The site on this DUF1450 domain-containing protein from Bacillales poses a mixed chemical problem. A helix bearing leucines, methionine and phenylalanine lies beside acidic side chains and exposed backbone, so a binder must cover greasy surface while finding partners for polar groups. All effects on binding described here, like the structures behind them, are computed rather than measured.

Target sequence: MRPMVEFCINRLTPDVEEIKEELELDPEVDVLENSCLGNCEVCAQIPYAMVNGDIVTGETAEKLSENIRQAIKDYQKEMEDLFDLL

Starting binder sequence: SPLKKIFAMQLRVFENGNKRRALRDLIFILNLVEEKINKIREANGGGPFEVYIDDYASSDLERLKILVKEALKDVNDKKAERAFVKQLRKLINQ

A model of the two together, with the target as the first chain:
Amino acid sequence: MRPMVEFCINRLTPDVEEIKEELELDPEVDVLENSCLGNCEVCAQIPYAMVNGDIVTGETAEKLSENIRQAIKDYQKEMEDLFDLL
Amino acid sequence: SPLKKIFAMQLRVFENGNKRRALRDLIFILNLVEEKINKIREANGGGPFEVYIDDYASSDLERLKILVKEALKDVNDKKAERAFVKQLRKLINQ
Repeated sequence: MRPMVEFCINRLTPDVEEIKEELELDPEVDVLENSCLGNCEVCAQIPYAMVNGDIVTGETAEKLSENIRQAIKDYQKEMEDLFDLL
Repeated sequence: SPLKKIFAMQLRVFENGNKRRALRDLIFILNLVEEKINKIREANGGGPFEVYIDDYASSDLERLKILVKEALKDVNDKKAERAFVKQLRKLINQ
């Protein structure tokens, strides 16, 4: 299962859009744009995305990118653990 | 528990609005689980005895798969959704 990264369409500043475009080049990641899913209070204040349903933020777009990549790694570990179980 | 973490993750994906994605991903995982259950049963003489995968009973996993498939038929069917969510929450919280 590929990890899913979601961006709020209303918060695609140029620096956040660059993160989205870089992730779209990765064949192991599914990237989605969504209208707000009830997280307007968070996303209006700082850079924001969702990874597999979890909110991921950063003080800057660069920190957001790092935190997205970490969340992807964490997901990949969970899938690895599952496949080892089966 | 890898399955518990996956179930919690997919409930969040479902409740955030990506309902078809969550249900399809759950079907994928539950098909792999079913294959493991079937291999264990075959190796032990066959039959529908309880098998435990990641501390989950096969009967609970089989029920979840049925409910996921029913919910996927129509993601707007609130009765199917309630049954699915109830079973998934049960498994997350056990």

The 94-residue minibinder meets the target mainly through its first two helices. Each candidate is made from, and compared with, the incumbent, meaning the best design so far.

## Candidate 1: P2L and L32A

Binder Pro2, in helix 1, rests against target Asp81 and Leu82, while Leu32, in helix 2, meets target Phe83. The candidate ranks worse. The pose shifts, placing Leu2 against target Tyr75, Glu78, Met79 and Leu82, and binder Arg12 loses its salt bridge to target Asp54. Either swap could be responsible.

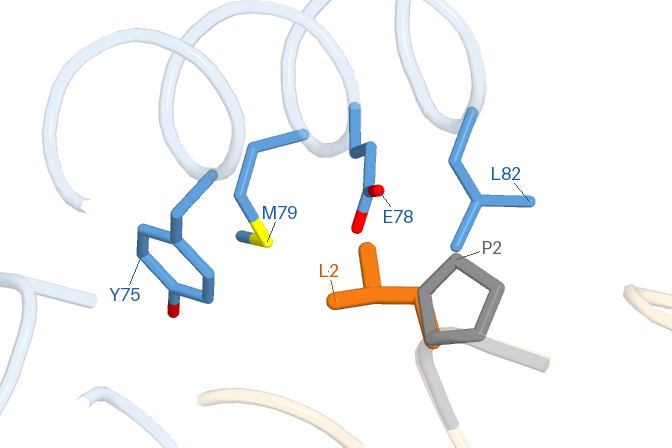
P2L near target Tyr75, Glu78, Met79 and Leu82, with the old binder overlaid on the new pose (old side chain gray, new orange, target blue). Each close-up shows one of several predicted models, with close polar atoms joined by dashes; the description keeps to bonds found in a majority of the models.

## Candidate 2: N16Y and N18I

Binder Asn16, ending helix 1, hydrogen-bonds to the backbone of target Gly53, and Asn18, in the following loop, to target Glu6. These swaps are predicted to impair binding. Tyr16 bonds to the backbone of target Leu37 instead, while Ile18 touches Glu6 without bonding, possibly covering a carboxylate that it cannot satisfy.

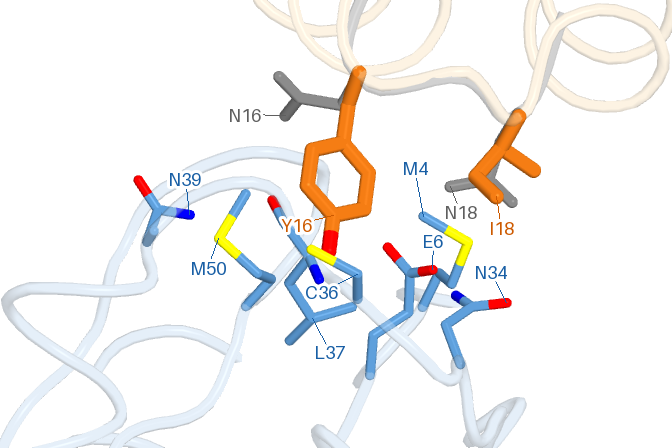
N16Y and N18I among target Met4, Glu6, Leu37 and Met50.

## Candidate 3: M9R and N18Q

Binder Met9, in helix 1, lies against target Asn52 and Tyr75, while Asn18 contacts target Met4 and Glu6. This candidate ranks far better, and both swaps carry forward. Arg9 keeps methionine's contacts, bonds to the Asn52 backbone and forms salt bridges with target Asp54 and Glu78. Gln18 preserves the Glu6 hydrogen bond. Charge pairing plausibly helps, though this comparison cannot divide the credit.

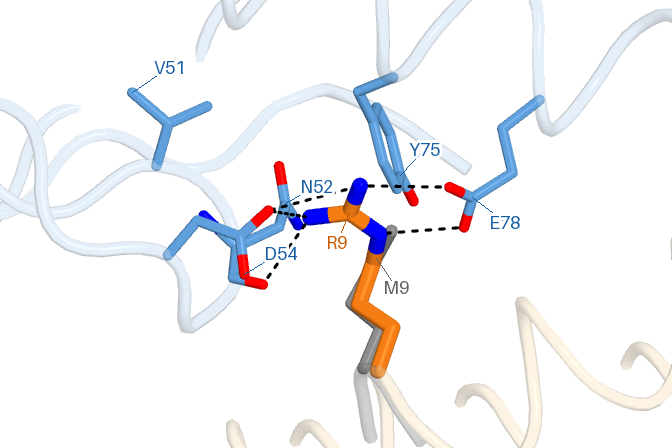
M9R beside target Asn52, Asp54, Tyr75 and Glu78.

## Candidate 4: R9N

Asparagine replaces the binder arginine that links target Asn52, Asp54 and Glu78. The result ranks far worse, and no reliable pose emerges. A short, neutral amide presumably cannot span those partners.

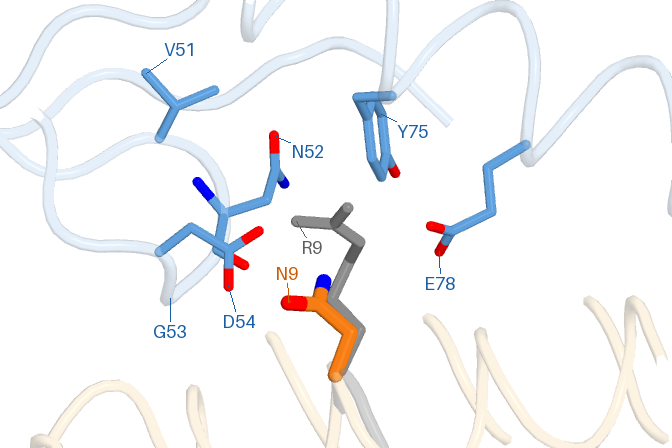
R9N laid onto the earlier pose, near target Asn52, Asp54 and Glu78.

## Candidate 5: L3A and I6K

In helix 1, binder Leu3 touches target Leu82, and Ile6 touches target Glu78, Met79 and Leu82. The pair is predicted to impair binding severely, leaving the binder's placement uncertain. Trimming one hydrophobic side chain and charging another probably spoils this largely nonpolar contact.

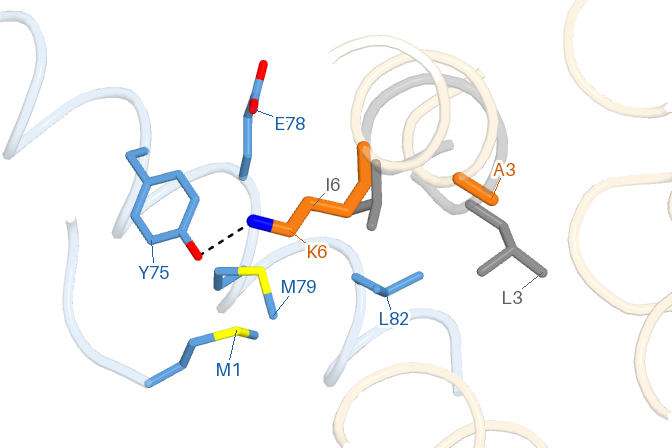
L3A and I6K with target Glu78, Met79 and Leu82.

## Candidate 6: V13Y

Binder Val13 sits in helix 1 against target Asn52. With tyrosine there, the design ranks far worse. There is no dependable pose to inspect, but the ring may be too large for the space.

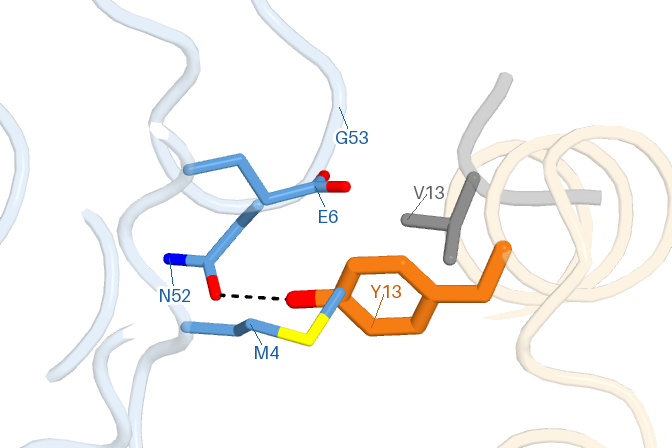
V13Y near target Met4, Glu6, Asn52 and Gly53.

## Candidate 7: Q10R and F28S

Binder Gln10, in helix 1, grazes target Met1, while Phe28, in helix 2, covers target Met1 and Phe83. Together the swaps rank far worse. Arg10 only brushes target Asn52, Ser28 makes no lasting contact, and binder Leu32 leaves target Leu86. Lost packing, the added charge or both may be to blame.

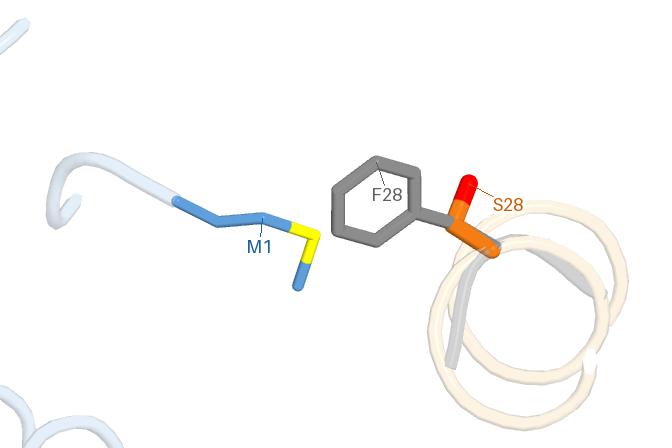
F28S near target Met1, with the old binder overlaid on the new pose.

## Candidate 8: L3V and R9E

Binder Leu3 meets target Leu82, and Arg9 pairs with target Asp54 and Glu78. The candidate ranks far worse, with no trustworthy pose. Repulsion between Glu9 and those acids is likely, although the smaller Val3 may contribute.

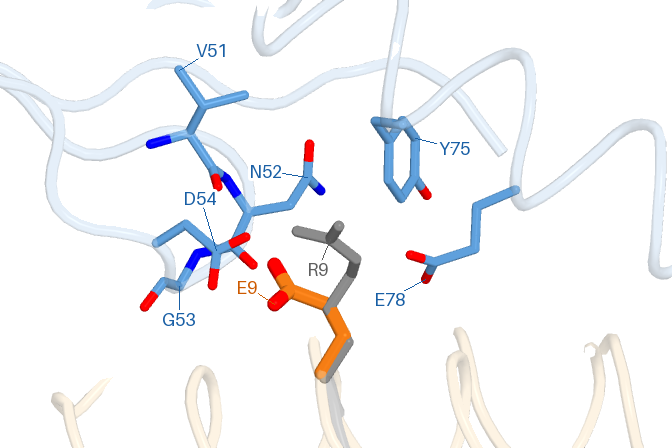
R9E laid onto the earlier pose, near target Asp54 and Glu78.

## Candidate 9: R21E

From helix 2, binder Arg21 bonds to the backbone of target Arg2, lies against Met4 and forms a salt bridge with Asp30. Reversing its charge is predicted to impair binding greatly. Glu21 loses those contacts and sits near target Glu6, which probably repels it. Binder Arg9 also parts from target Asn52.

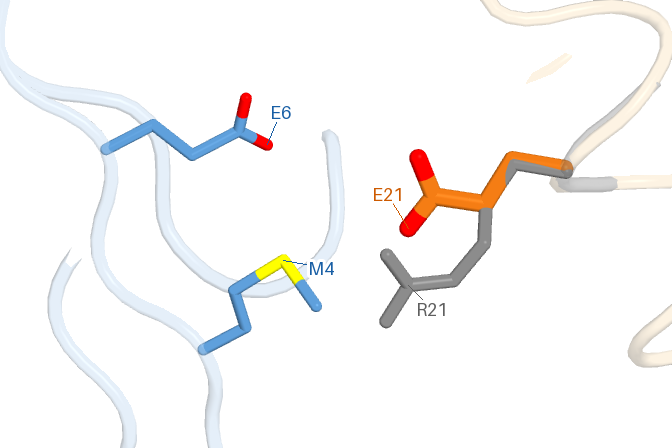
R21E near target Met4 and Glu6, with the old binder overlaid on the new pose.

## Candidate 10: R21N

A neutral amide now replaces binder Arg21, the partner of target Arg2, Met4 and Asp30. This too ranks far worse. Asn21 scarcely reaches Met4, and binder Arg9 again loses target Asn52, suggesting that removing arginine's contacts is costly even without repulsion.

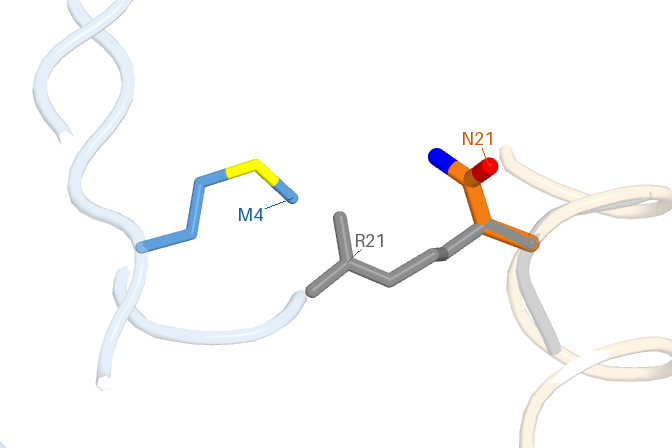
R21N near target Met4, with the old binder overlaid on the new pose.

## Candidate 11: R9K

Lysine retains the charge of binder Arg9, which engages target Asn52, Asp54, Tyr75 and Glu78. The swap ranks far worse. Lys9 merely touches Asp54, without the salt bridges or backbone bond. Arginine's broad guanidinium group seems better able to serve several partners at once.

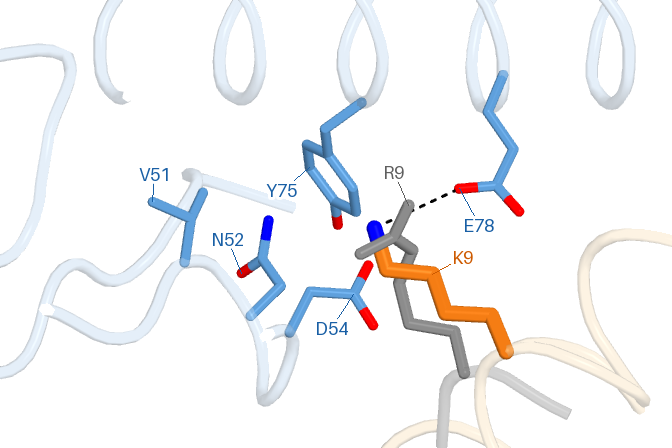
R9K beside target Asn52, Asp54, Tyr75 and Glu78.

## Candidate 12: R21Q

Glutamine, one carbon longer than asparagine, goes where binder Arg21 meets target Arg2, Met4 and Asp30. It is predicted to impair binding sharply. Gln21 holds no consistent contact, and binder Arg9 once more loses target Asn52. The position appears to need reach and positive charge.

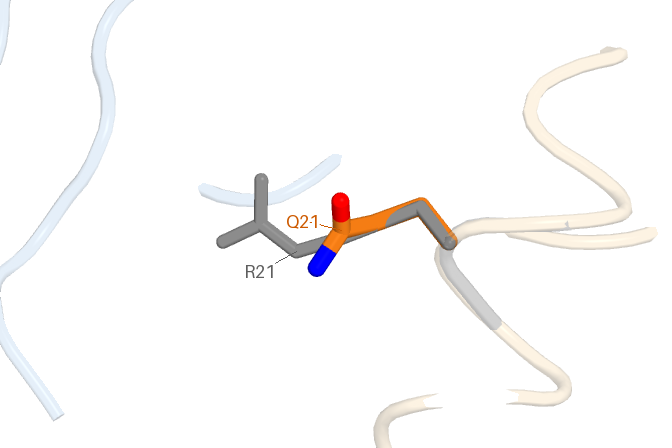
R21Q with the old binder overlaid on the new pose and no target residue close enough to draw.

## Candidate 13: L3F and Q18F

Binder Leu3 contacts target Leu82, while Gln18 touches target Met4 and bonds to Glu6. The double swap ranks far worse. Phe3 extends to target Leu85 and Leu86, and Phe18 to target Leu32 and Asn34. However, the Glu6 bond disappears and binder Val33 loses target Leu86, which may outweigh the added packing.

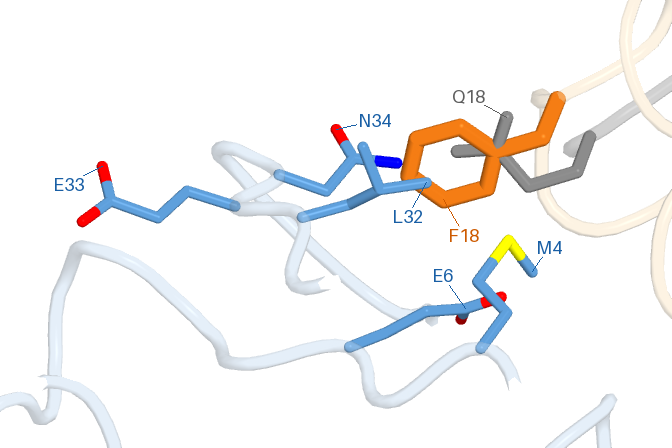
Q18F among target Met4, Glu6, Leu32 and Asn34.

## Candidate 14: P2T and Q18H

Binder Pro2 lies against target Asp81 and Leu82, and Gln18 bonds to target Glu6. This combination ranks worse. Both new residues keep those contacts, so the cause is unclear, though binder Asn16 loses its hold on target Met50 and Gly53.

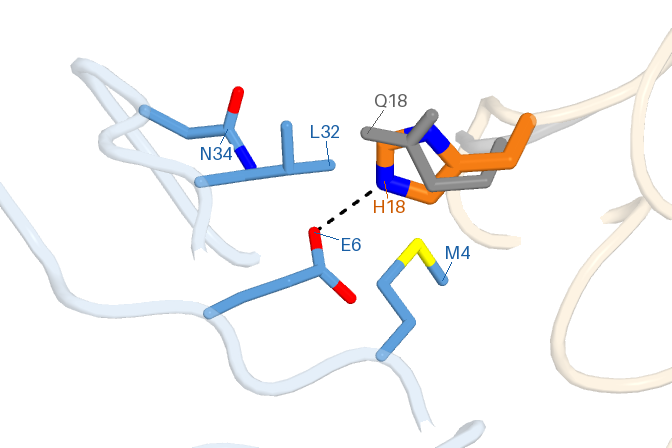
Q18H among target Met4, Glu6, Leu32 and Asn34.

## Candidate 15: I6F

Binder Ile6 nestles against target Glu78, Met79 and Leu82. Phenylalanine is predicted to improve binding, and this candidate becomes the incumbent. Phe6 keeps Met79 and Leu82 and trades Glu78 for target Met1, while binder Ile29 gains target Phe83. The larger ring probably fills the space between the flexible methionines more fully.

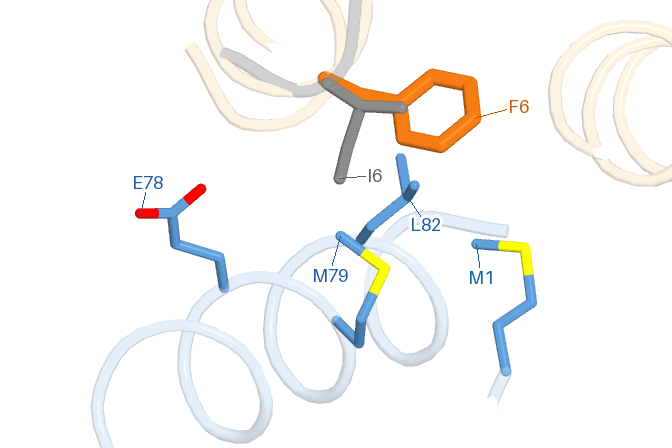
I6F with target Met1, Glu78, Met79 and Leu82.

## Candidate 16: F28N

Binder Phe28 covers target Met1 and Phe83. Asparagine leaves the ranking essentially unchanged, and the incumbent stays. Asn28 has no stable contact, so the ring appears dispensable here. That casts suspicion on Q10R in candidate 7, but both the replacement and the background differ, and binder Phe6 now also covers Met1.

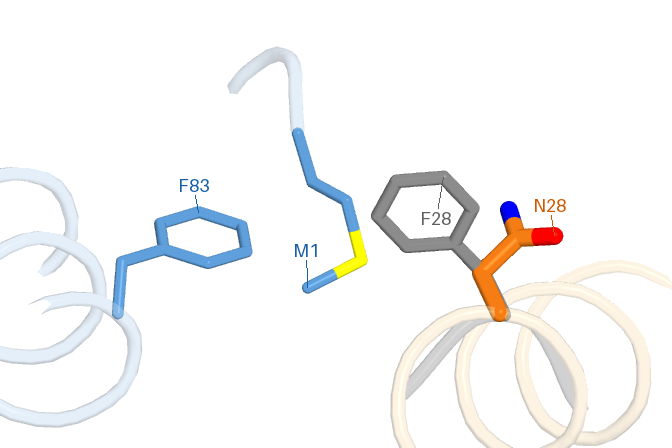
F28N near target Met1 and Phe83.

## Candidate 17: I29D

In helix 2, binder Ile29 touches target Met1, Leu82 and Phe83. Aspartate ranks worse. Asp29 retains only Met1, and binder Phe6 loses target Met1 and Met79. A carboxylate is costly to strip of water and likely unsettles this hydrophobic cluster.

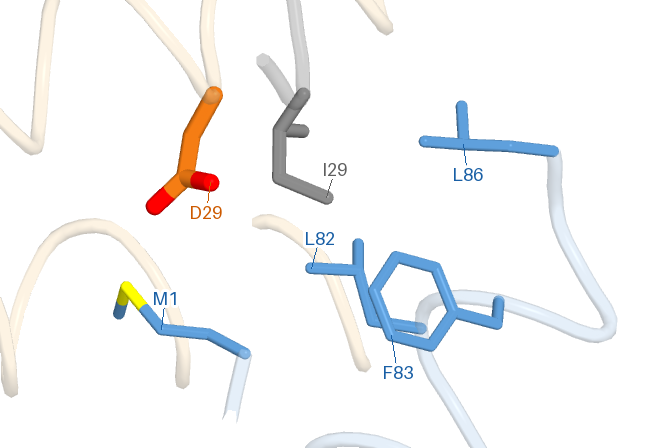
I29D among target Met1, Leu82, Phe83 and Leu86.

## Candidate 18: R9K alongside Phe6

With Phe6 in the binder, lysine again replaces Arg9, which bonds to the backbone of target Asn52 and pairs with Asp54 and Glu78. The swap is predicted to impair binding, though less than before. Lys9 keeps both salt bridges and the packing this time, so the missing backbone bond is the likeliest cost.

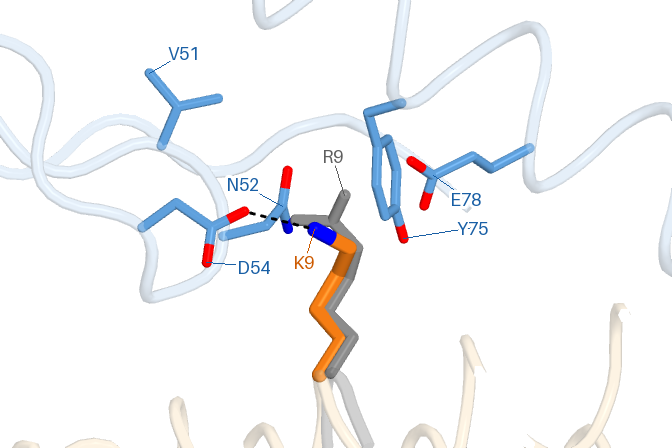
R9K near target Asn52, Asp54, Tyr75 and Glu78.

## What the predictions favor

The best design is candidate 15, which carries M9R, N18Q and I6F. It ranks far better than the start and has a confidently predicted interface.

Its sequence: SPLKKFFARQLRVFENGQKRRALRDLIFILNLVEEKINKIREANGGGPFEVYIDDYASSDLERLKILVKEALKDVNDKKAERAFVKQLRKLINQ

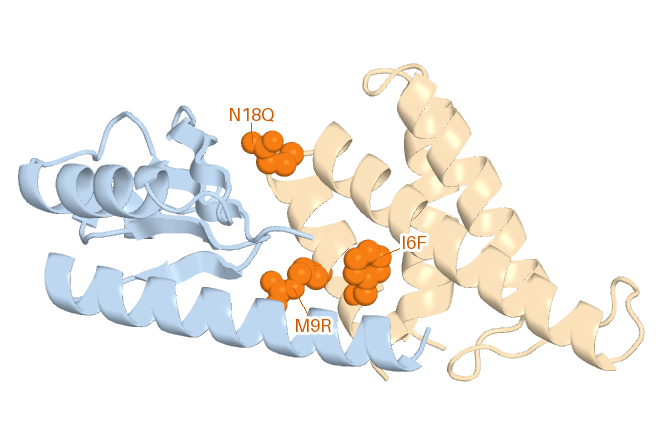
The whole final complex, with the target pale blue, the binder pale orange and side chains that differ from the start as orange spheres.

On the polar side, the predictions favor arginine at binder positions 9 and 21, each combining salt bridging with a hydrogen bond to target backbone. Amides rank far worse at both, as does glutamate at 21, and even lysine falls short at 9. They also favor a compact residue such as valine at 13. Hydrogen-bonding amides at 16 and 18 look preferable, though that evidence comes only from paired swaps.

On the nonpolar side, they favor phenylalanine at binder position 6 and a hydrophobic residue such as isoleucine at 29, together covering target Met1, Met79, Leu82 and Phe83. Binder Pro2, Leu3 and Leu32 are reasonable to keep but were never varied alone, while position 28 tolerates asparagine alongside Phe6. The predictions argue against charge within this hydrophobic cluster, acids facing the target's acids, and bulky rings that crowd the interface or displace hydrogen bonds.